# Fitting an antibody to a charged helical surface

A surface that mixes positive and negative side chains is awkward to bind, because every charge buried must be repaid for the water it loses. The site studied here, on an ankyrin repeat domain-containing protein from Pseudomonadota, set arginines and acids among a few nonpolar groups. All structures and binding effects were model predictions, and experiments might show otherwise.

Target: MFIRQPDHNPEHTRELHAAIRAGKIKALHALIKKGVYVDGTAFDLVRGHMPKQEERLRDHQRKTYYA

Starting antibody Fv: VH: EVQLVESGGGLVQPKGSLKLSCAASGFTFSDYSMNWVRQAPGKGLEWVARINYEGLDYATYYADSVKDRFTISRDDSQSMLYLQMNNLKTEDTAMYYCVREQPYYLTGSPDDNSGYWGQGTLVTVSA VL: DIQMTQSTSSLSASLGDRVTISCRASQDISKRLNWYQQKPDGTVKVLIYYADKLQSGVPSRFSGSGSGTDYSLTISNLEQEDIATYFCQQDVYFRYTFGGGTKLEIK

Here is the predicted structure of the unmutated complex.
């Protein structure tokens, strides 16, 4: 059950992935705040590039998209 | 059903070469990162190499013990994973396992979120 | 690389016992910790992923816990089929590392 519709814009998804690959934590947080959807590839990238951010992303997704 | 079938193992002399294959079926191979893991006789598990899927730019990673001697590759159109092993040493003797990456994301079925191991292929490097 | 330590290399227990296998990482791995079972015939299965999530088809007597650097696998009501070696493994930074394994034997 979702409480918010995910953003499916491919340009926003590419921007999210690029920020994670570059290790730009502030950019990642700004994108999440704007409501960019965190897809499965983004979680895989976070695990590989900035794993300490993974729990924050899980909490964000839980609070944003699930009741 | 997910299947990973390794082949290409055998007996080889030191400094020789061998190419391992892993045939994948029962899932969308191109969506997963893949790994090789080995186990020397009587020893524990040792990660060997990783190749990411397209979404992660097919990046490759190697254990220090095999770097510059082994090359991991994949053919998504045939659902095949490969390990080219060059300049083999006796310490490379092991059972080699093909391993599907355990992804972590909140969508998909349980099978989509699971790691899987093949049955292995034996490589023996002996003078 | 991240070192994974299983301080107990072998462990003997009786049928019906509850056992706990420990695993420690050399740095915080953010719950990216998997548990594998290797049977005596060499076959390997995933038991637990993401520290505490049970793989489909694995009996509920298996459970995982932990966070940060300290993790454990618990097996309740040991059965004969649980004779195996158990490995922990981390999967952050695109590189796996495994613990040394804990061999479980039934008395």
């Amino acid at each position: 059950m979702f409480i918010r519709q995910p953003d499916h814009n491919p340009e926003h998804t590419r921007e999210l992935h690029a920020a994670i690959r570059a290790g730009k934590i502030k950019a990642l947080h700004a994108l999440i705040k704007k409501g960019v959807y965190v897809d499965g590839t983004a979680f895989d990238l976070v695990r590989g590039h900035m794993p300490k951010q993974e729990e924050r992303l899980r909490d964000h997704q839980r609070k944003t998209y699930y009741a | 059903e997910v299947q990973l079938v390794e082949s290409g193992g055998g007996l080889v002399q030191p400094k020789g070469s061998l190419k391992l294959s892993c045939a994948a079926s029962g899932f969308t191979f191109s969506d997963y990162s893949m790994n090789w893991v080995r186990q020397a006789p009587g020893k524990g598990l040792e990660w060997v190499a990783r190749i990411n899927y397209e979404g992660l730019d097919y990046a490759t990673y190697y254990a220090d013990s095999v770097k510059d001697r082994f090359t991991i590759s994949r053919d998504d159109s045939q659902s095949m994973l490969y390990l080219q092993m060059n300049n083999l040493k006796t310490e490379d003797t092991a059972m080699y396992y093909c391993v599907r990456e355990q992804p972590y994301y909140l969508t998909g079925s349980p099978d989509d979120n699971s790691g899987y191991w093949g049955q292995g292929t034996l490589v023996t490097v002996s003078a | 690389d991240i070192q994974m330590t299983q301080s107990t290399s072998s462990l003997s227990a009786s049928l019906g016992d509850r056992v706990t296998i420990s695993c420690r990482a050399s740095q915080d791995i953010s719950k990216r910790l998997n548990w594998y079972q290797q049977k005596p015939d060499g076959t390997v299965k995933v038991l637990i992923y993401y520290a505490d999530k049970l793989q489909s088809g694995v009996p509920s007597r298996f459970s995982g816990s932990g966070s940060g650097t300290d993790y454990s696998l618990t097996i309740s009501n040991l059965e004969q089929e649980d004779i195996a070696t158990y490995f922990c493994q981390q999967d952050v930074y695109f590189r796996y590392t495994f613990g040394g394994g804990t061999k479980l034997e039934i008395k």

Numbering is sequential along each chain. Antibody residues are marked VH or VL, and unmarked residues belong to the target. Each variant was compared with the parent sequence, the best design up to that point.

## 1. VL Y50E + Y93T

VL Tyr50 lay against Glu54, while VL Tyr93 touched Pro51 and made a backbone hydrogen bond with Arg47. The edits were predicted to impair binding. No reliable complex emerged, perhaps because an acid now faced Glu54 and a ring had left Pro51.

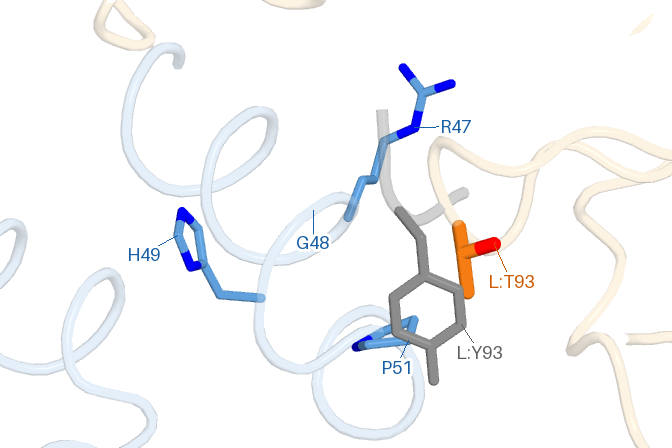
VL Y93T near Arg47, Gly48, His49 and Pro51, with the old side chain gray, the new one orange and the target blue. Dashes in these pictures mark polar contacts in a single prediction; the text follows the consensus of the predictions, so the two can differ.

## 2. VH L56I + VL S30Y

VH Leu56 rested on Asp44 and Leu45, and VL Ser30 hydrogen-bonded to the Pro51 backbone. The variant was likely a far better binder, and became the parent sequence. VH Ile56 kept both contacts and added a backbone hydrogen bond to Arg21, although VH Asp57 lost its salt bridge there. VL Tyr30 covered Pro51 and Lys52, plausibly burying more nonpolar surface.

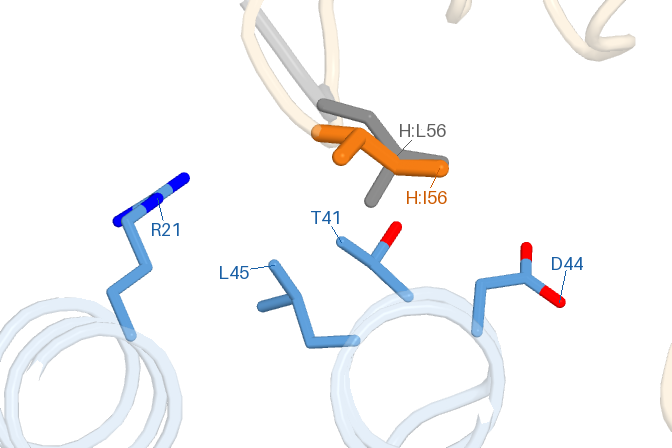
VH L56I beside Arg21, Thr41, Asp44 and Leu45.

## 3. VH I56L + VL Y30N

VH Ile56 met Arg21, Asp44 and Leu45, and VL Tyr30 covered Pro51 and Lys52. The edits yielded a binder expected to grip far less firmly. Its placement was uncertain; asparagine may have been too small and polar to replace the ring.

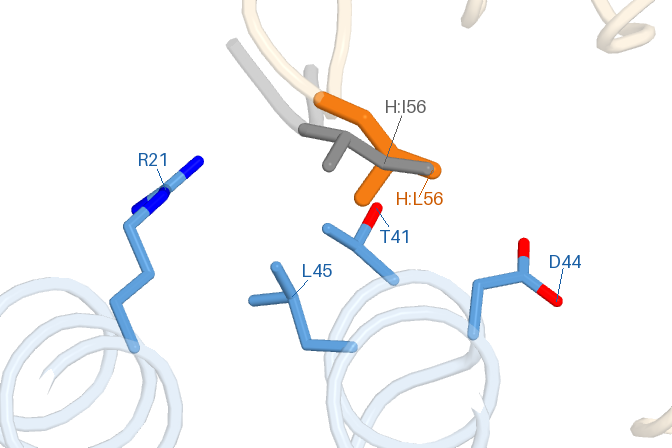
VH I56L beside Arg21, Thr41, Asp44 and Leu45.

## 4. VH I56V + VL F94T

VH Ile56 lay over Asp44 and Leu45, and VL Phe94 against Gly48 and His49. Predicted binding fell sharply, with no dependable docking. Both replacements were smaller and may have left gaps along the helix.

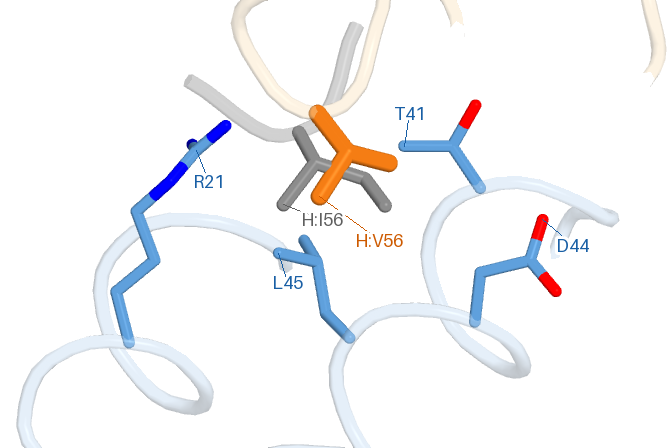
VH I56V beside Arg21, Thr41, Asp44 and Leu45.

## 5. VH Q102E + T107I

VH Gln102 only grazed Arg47, and VH Thr107 touched Tyr66. The variant was likely on par with the parent sequence, which was retained. VH Glu102 still only brushed Arg47. VH Ile107 additionally reached Gln61 and Arg62, but VH Tyr104 left Glu54, so gains and losses may have cancelled.

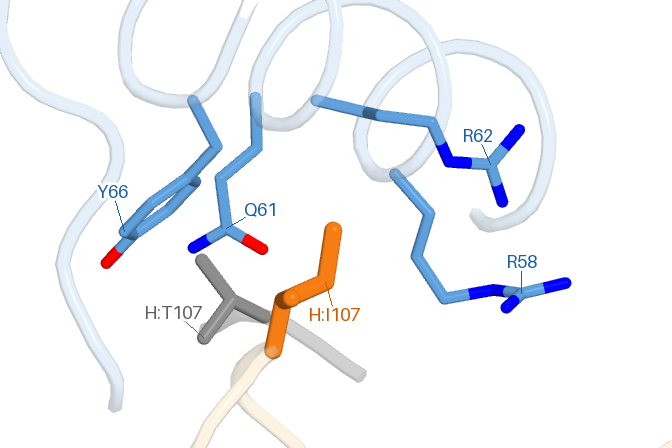
VH T107I near Arg58, Gln61, Arg62 and Tyr66.

## 6. VH Y104K + VL F94T

VH Tyr104 leaned on Phe43 and Glu54, and VL Phe94 on Gly48 and His49. The modelled grip was far weaker, and no convincing complex formed. Lysine may have been repelled by Arg47 and Arg58, although VL F94T had now appeared in two poor variants.

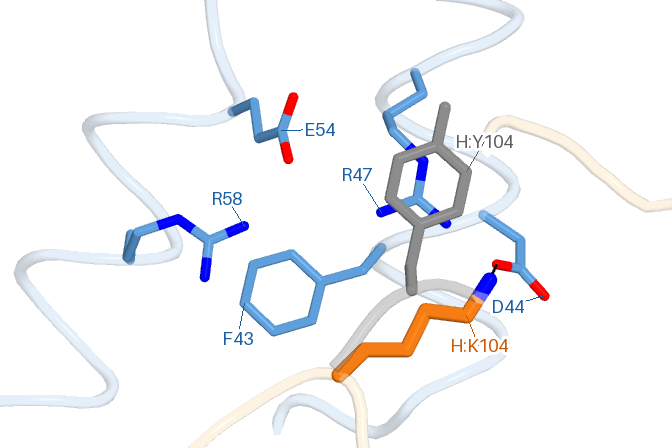
VH Y104K among Phe43, Asp44, Arg47, Glu54 and Arg58.

## 7. VH Y104S + VL F94W

The same two rings, VH Tyr104 on Phe43 and Glu54 and VL Phe94 on Gly48 and His49, were replaced differently. This was predicted to improve binding, and both edits were carried forward. VH Ser104 hydrogen-bonded to Asp44 and Arg47, with backbone bonds to Asp44 and Arg58. VH Tyr105 gained Phe43, Arg58 and Gln61 as VH Leu106 left Phe43, while VL Trp94 kept its predecessor's partners. A small hydroxyl side chain probably let the loop settle closer.

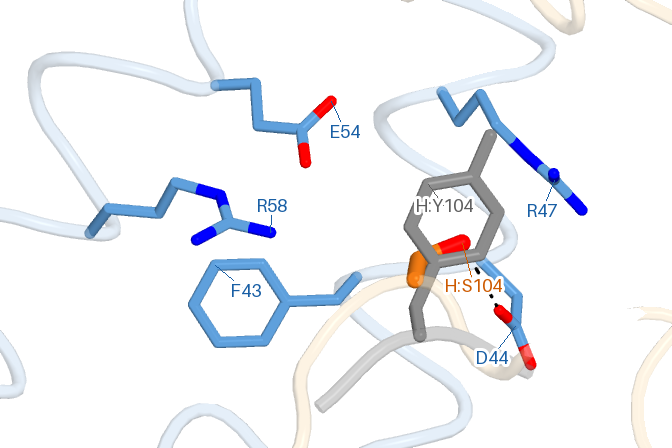
VH Y104S among Phe43, Asp44, Arg47, Glu54 and Arg58.

## 8. VL Y30I + R32F

VL Tyr30 covered Pro51 and Lys52. VL Arg32 formed a salt bridge with Glu54 and touched Arg47, despite like charges there and at Arg58. The variant was likely a far poorer binder. It had no well-defined placement, suggesting that relieving repulsion did not repay the loss of the salt bridge and tyrosine.

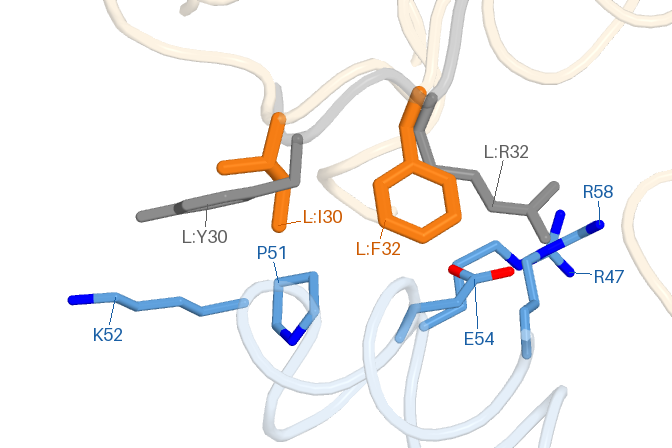
VL Y30I + R32F laid onto the earlier design's pose, near Arg47, Pro51, Lys52, Glu54 and Arg58.

## 9. VH P103S + Y105F

VH Pro103 skimmed Asp44, and VH Tyr105 lay against Phe43, Arg58 and Gln61. The edits yielded a binder expected to hold less firmly. VH Ser103 made no lasting contact, VH Phe105 shifted to Gly40, and VH Leu106 took up Arg58. Losing either proline's rigidity or tyrosine's hydroxyl may have rearranged the loop.

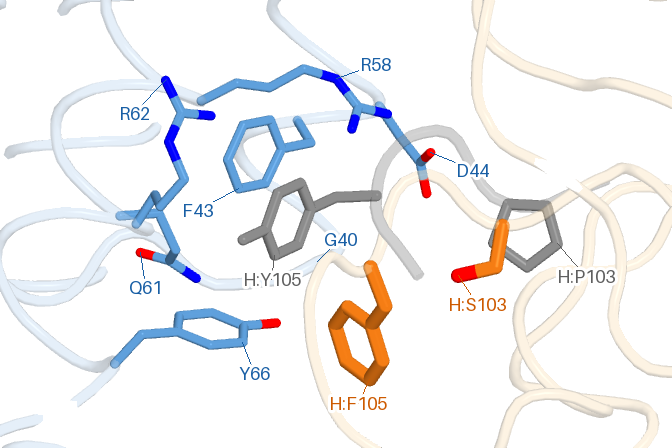
VH P103S + Y105F near Gly40, Phe43, Asp44, Arg58 and Gln61.

## 10. VH S104D + VL D91Y

VH Ser104 hydrogen-bonded to Asp44, Arg47 and Arg58, and VL Asp91 formed a salt bridge with Arg47. Predicted binding was greatly impaired, and no trustworthy complex remained. Placing an acid beside Asp44 and removing one from Arg47 could each have been costly.

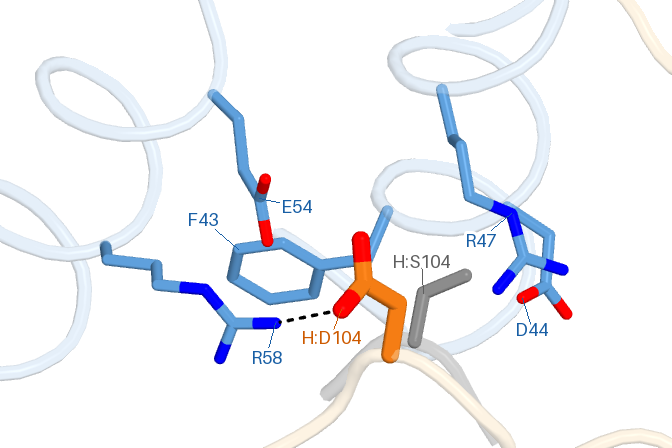
VH S104D among Phe43, Asp44, Arg47, Glu54 and Arg58.

## 11. VH E101Y + VL Y93W

VH Glu101 supplied the other salt bridge to Arg47, while VL Tyr93 bonded to that residue's backbone and touched Pro51. This was likely a much poorer binder than the parent sequence. Docking was unresolved; Arg47 may have needed both acids, or tryptophan may have crowded Pro51.

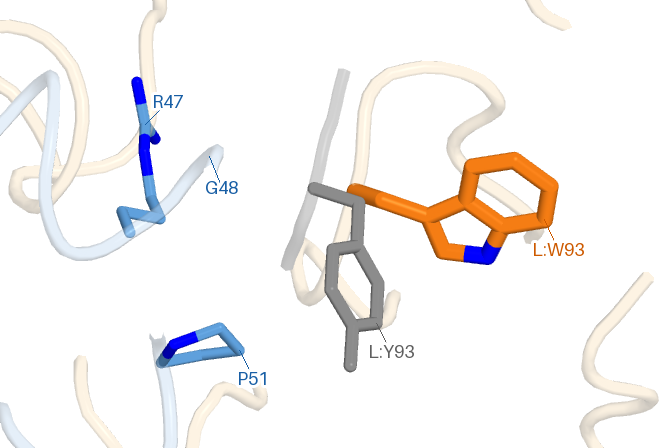
VL Y93W laid onto the earlier design's pose, near Arg47, Gly48 and Pro51.

## 12. VH S104F + VL D91G

VH Ser104 and VL Asp91 both engaged Arg47, by hydrogen bond and salt bridge respectively. The resulting binder was modelled as gripping far less firmly. VH Phe104 touched Gly40 and Phe43 but kept only the backbone bond to Asp44, VL Gly91 scarcely reached Arg47, and VH Tyr105 lost Phe43 and Arg58. New contacts with Leu45 apparently could not replace the polar network.

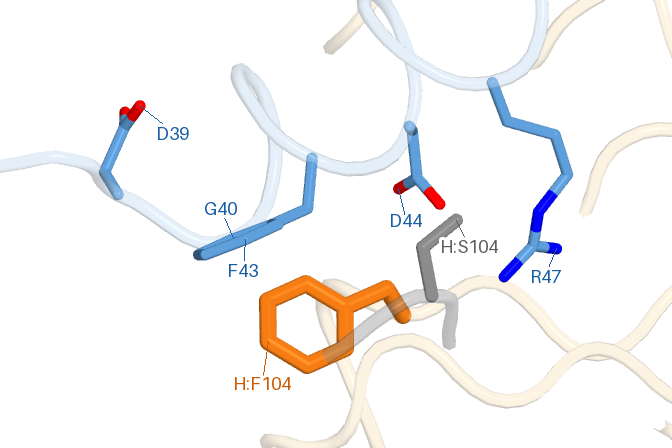
VH S104F near Asp39, Gly40, Phe43, Asp44 and Arg47.

## 13. VH S104K + VL R32H

VH Ser104 linked Asp44, Arg47 and Arg58, and VL Arg32 paired with Glu54. The edits were predicted to weaken binding greatly. VH Lys104 made only glancing contact with Phe43 and Asp44. VL His32 touched Arg47, Pro51 and Glu54 and bonded to the Pro51 backbone, but formed no salt bridge. The lost polar interactions probably outweighed that addition.

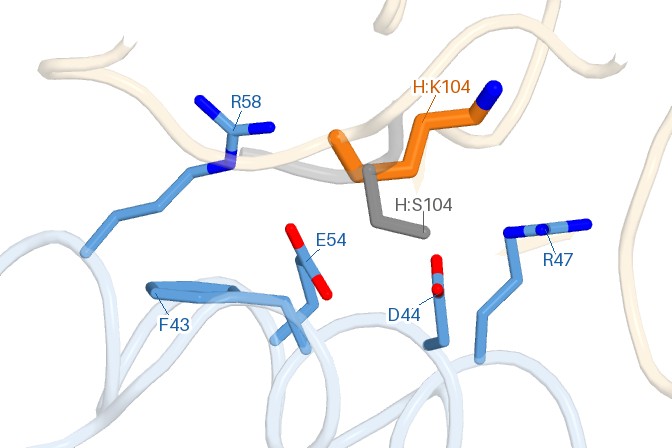
VH S104K among Phe43, Asp44, Arg47, Glu54 and Arg58.

## 14. VH S104Q + VL W94F

VH Ser104 sat against Phe43 and Asp44 within its hydrogen-bond network, and VL Trp94 against Gly48 and His49. The variant was likely a poorer binder. VL Phe94 kept both partners, but VH Gln104 retained only Phe43 and the backbone bond to Arg58, and VH Tyr105 lost Arg58 and Gln61. Glutamine was perhaps too long to mimic serine.

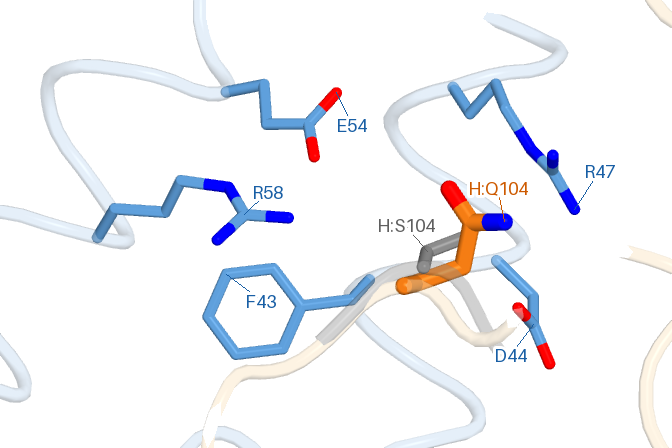
VH S104Q among Phe43, Asp44, Arg47, Glu54 and Arg58.

## 15. VH S104T + VL V92I

VH Ser104 bonded to Asp44, Arg47 and Arg58, and VL Val92 touched Pro51. The edits yielded a binder expected to grip more firmly, which became the parent sequence. VH Thr104 preserved the hydrogen bonds and also pressed against Arg47, while VL Ile92 stayed on Pro51. VL Arg32 and VL Asp91 nestled against their salt-bridge partners. Either added carbon may have tightened the fit.

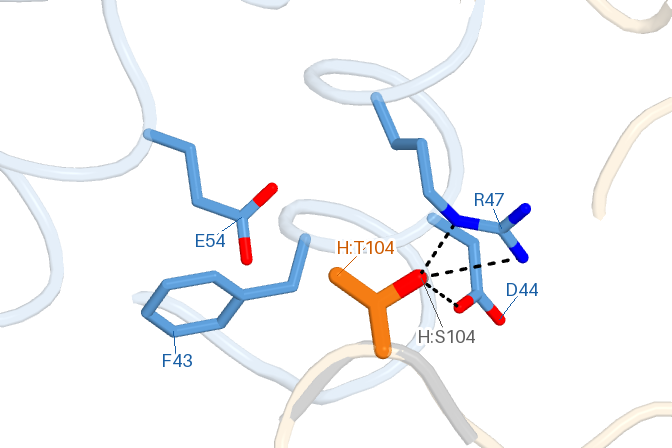
VH S104T among Phe43, Asp44, Arg47 and Glu54.

## 16. VH R50N + VL Y93A

VH Arg50 sat near the like-charged Arg47, and VL Tyr93 touched Pro51 while bonding to the Arg47 backbone. Predicted binding dropped steeply. VH Asn50 had no stable target contact, and VL Ala93 kept only the backbone bond. VL Tyr30 also left Pro51, and uncovering that proline may have outweighed any relief from repulsion.

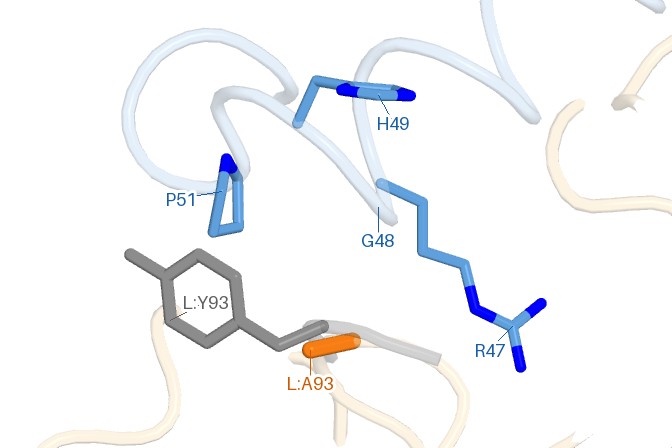
VL Y93A near Arg47, Gly48, His49 and Pro51.

## 17. VH R50E + VL Y93F

Again the edits replaced VH Arg50, near Arg47, and VL Tyr93, on Pro51. The variant was likely a far poorer binder, and it found no credible placement. The contacts did not explain this, since an acid should suit Arg47 and the ring remained.

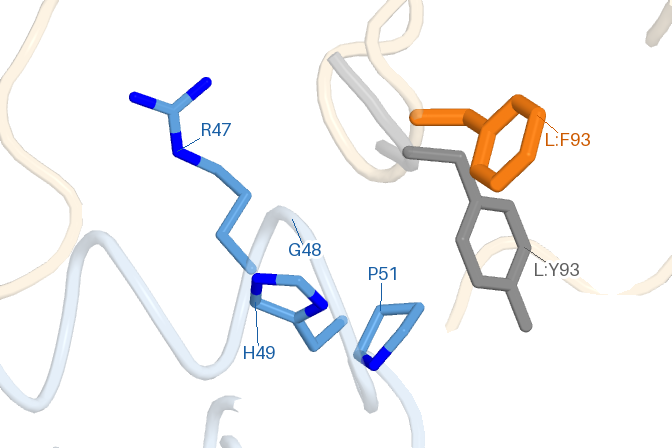
VL Y93F laid onto the earlier design's pose, near Arg47, Gly48, His49 and Pro51.

## 18. VH T104Y + VL Y30N

VH Thr104 fitted among Phe43, Asp44, Arg47 and Arg58, and VL Tyr30 covered Pro51 and Lys52. The modelled grip was much weaker, with no reliable complex. Earlier parents had accommodated VH Tyr104, but restoring it probably sacrificed hydrogen bonds just as the ring over Pro51 was removed.

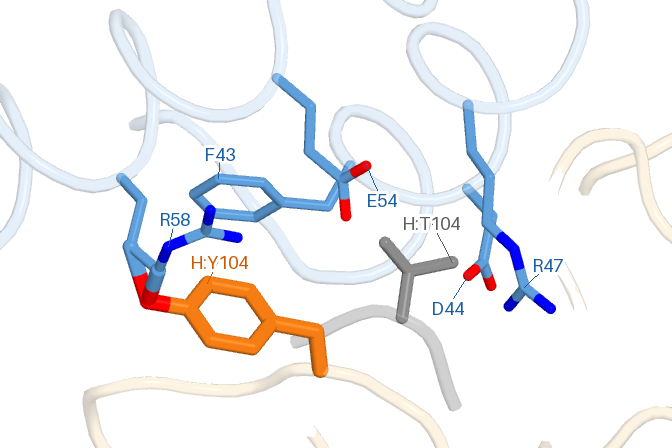
VH T104Y among Phe43, Asp44, Arg47, Glu54 and Arg58.

## What the predictions favored

Variant 15 was the best overall, with a confidently modelled interface and far better predicted binding than the start. It carried VH L56I + Y104T and VL S30Y + V92I + F94W.

Final sequence: VH: EVQLVESGGGLVQPKGSLKLSCAASGFTFSDYSMNWVRQAPGKGLEWVARINYEGIDYATYYADSVKDRFTISRDDSQSMLYLQMNNLKTEDTAMYYCVREQPTYLTGSPDDNSGYWGQGTLVTVSA VL: DIQMTQSTSSLSASLGDRVTISCRASQDIYKRLNWYQQKPDGTVKVLIYYADKLQSGVPSRFSGSGSGTDYSLTISNLEQEDIATYFCQQDIYWRYTFGGGTKLEIK

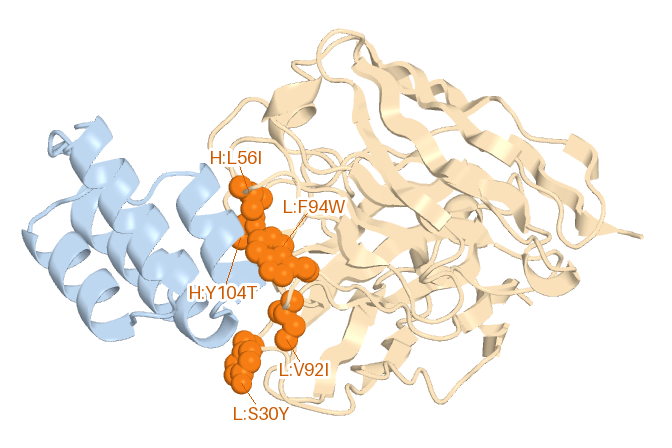
The final complex, with the target pale blue, the binder pale orange and side chains differing from the start as orange spheres.

Because edits came in pairs, individual preferences remained inferences. The predictions favored surrounding Arg47 with acids at VH 101 and VL 91 and a small hydroxyl residue, threonine or serine, at VH 104, which also engaged Asp44. Around that center, VH Tyr53 bonded to Thr41 and Asp44, VH Ile56 met Arg21 and Asp44, and VH Tyr105 covered Phe43, Arg58 and Gln61. VL Arg32 and VL Lys31 paired with Glu54 and Glu55, supported by VL Tyr50. Pro51 was best served by tyrosines at VL 30 and VL 93 with isoleucine at VL 92, and Gly48 and His49 by a large aromatic at VL 94.

The predictions disfavored variants that put long, bulky or charged residues at VH 104, removed the acids around Arg47, or stripped rings from Pro51 and Gly48. They also cautioned against treating nearby like charges as defects, since every variant replacing VH Arg50 or VL Arg32 fared far worse.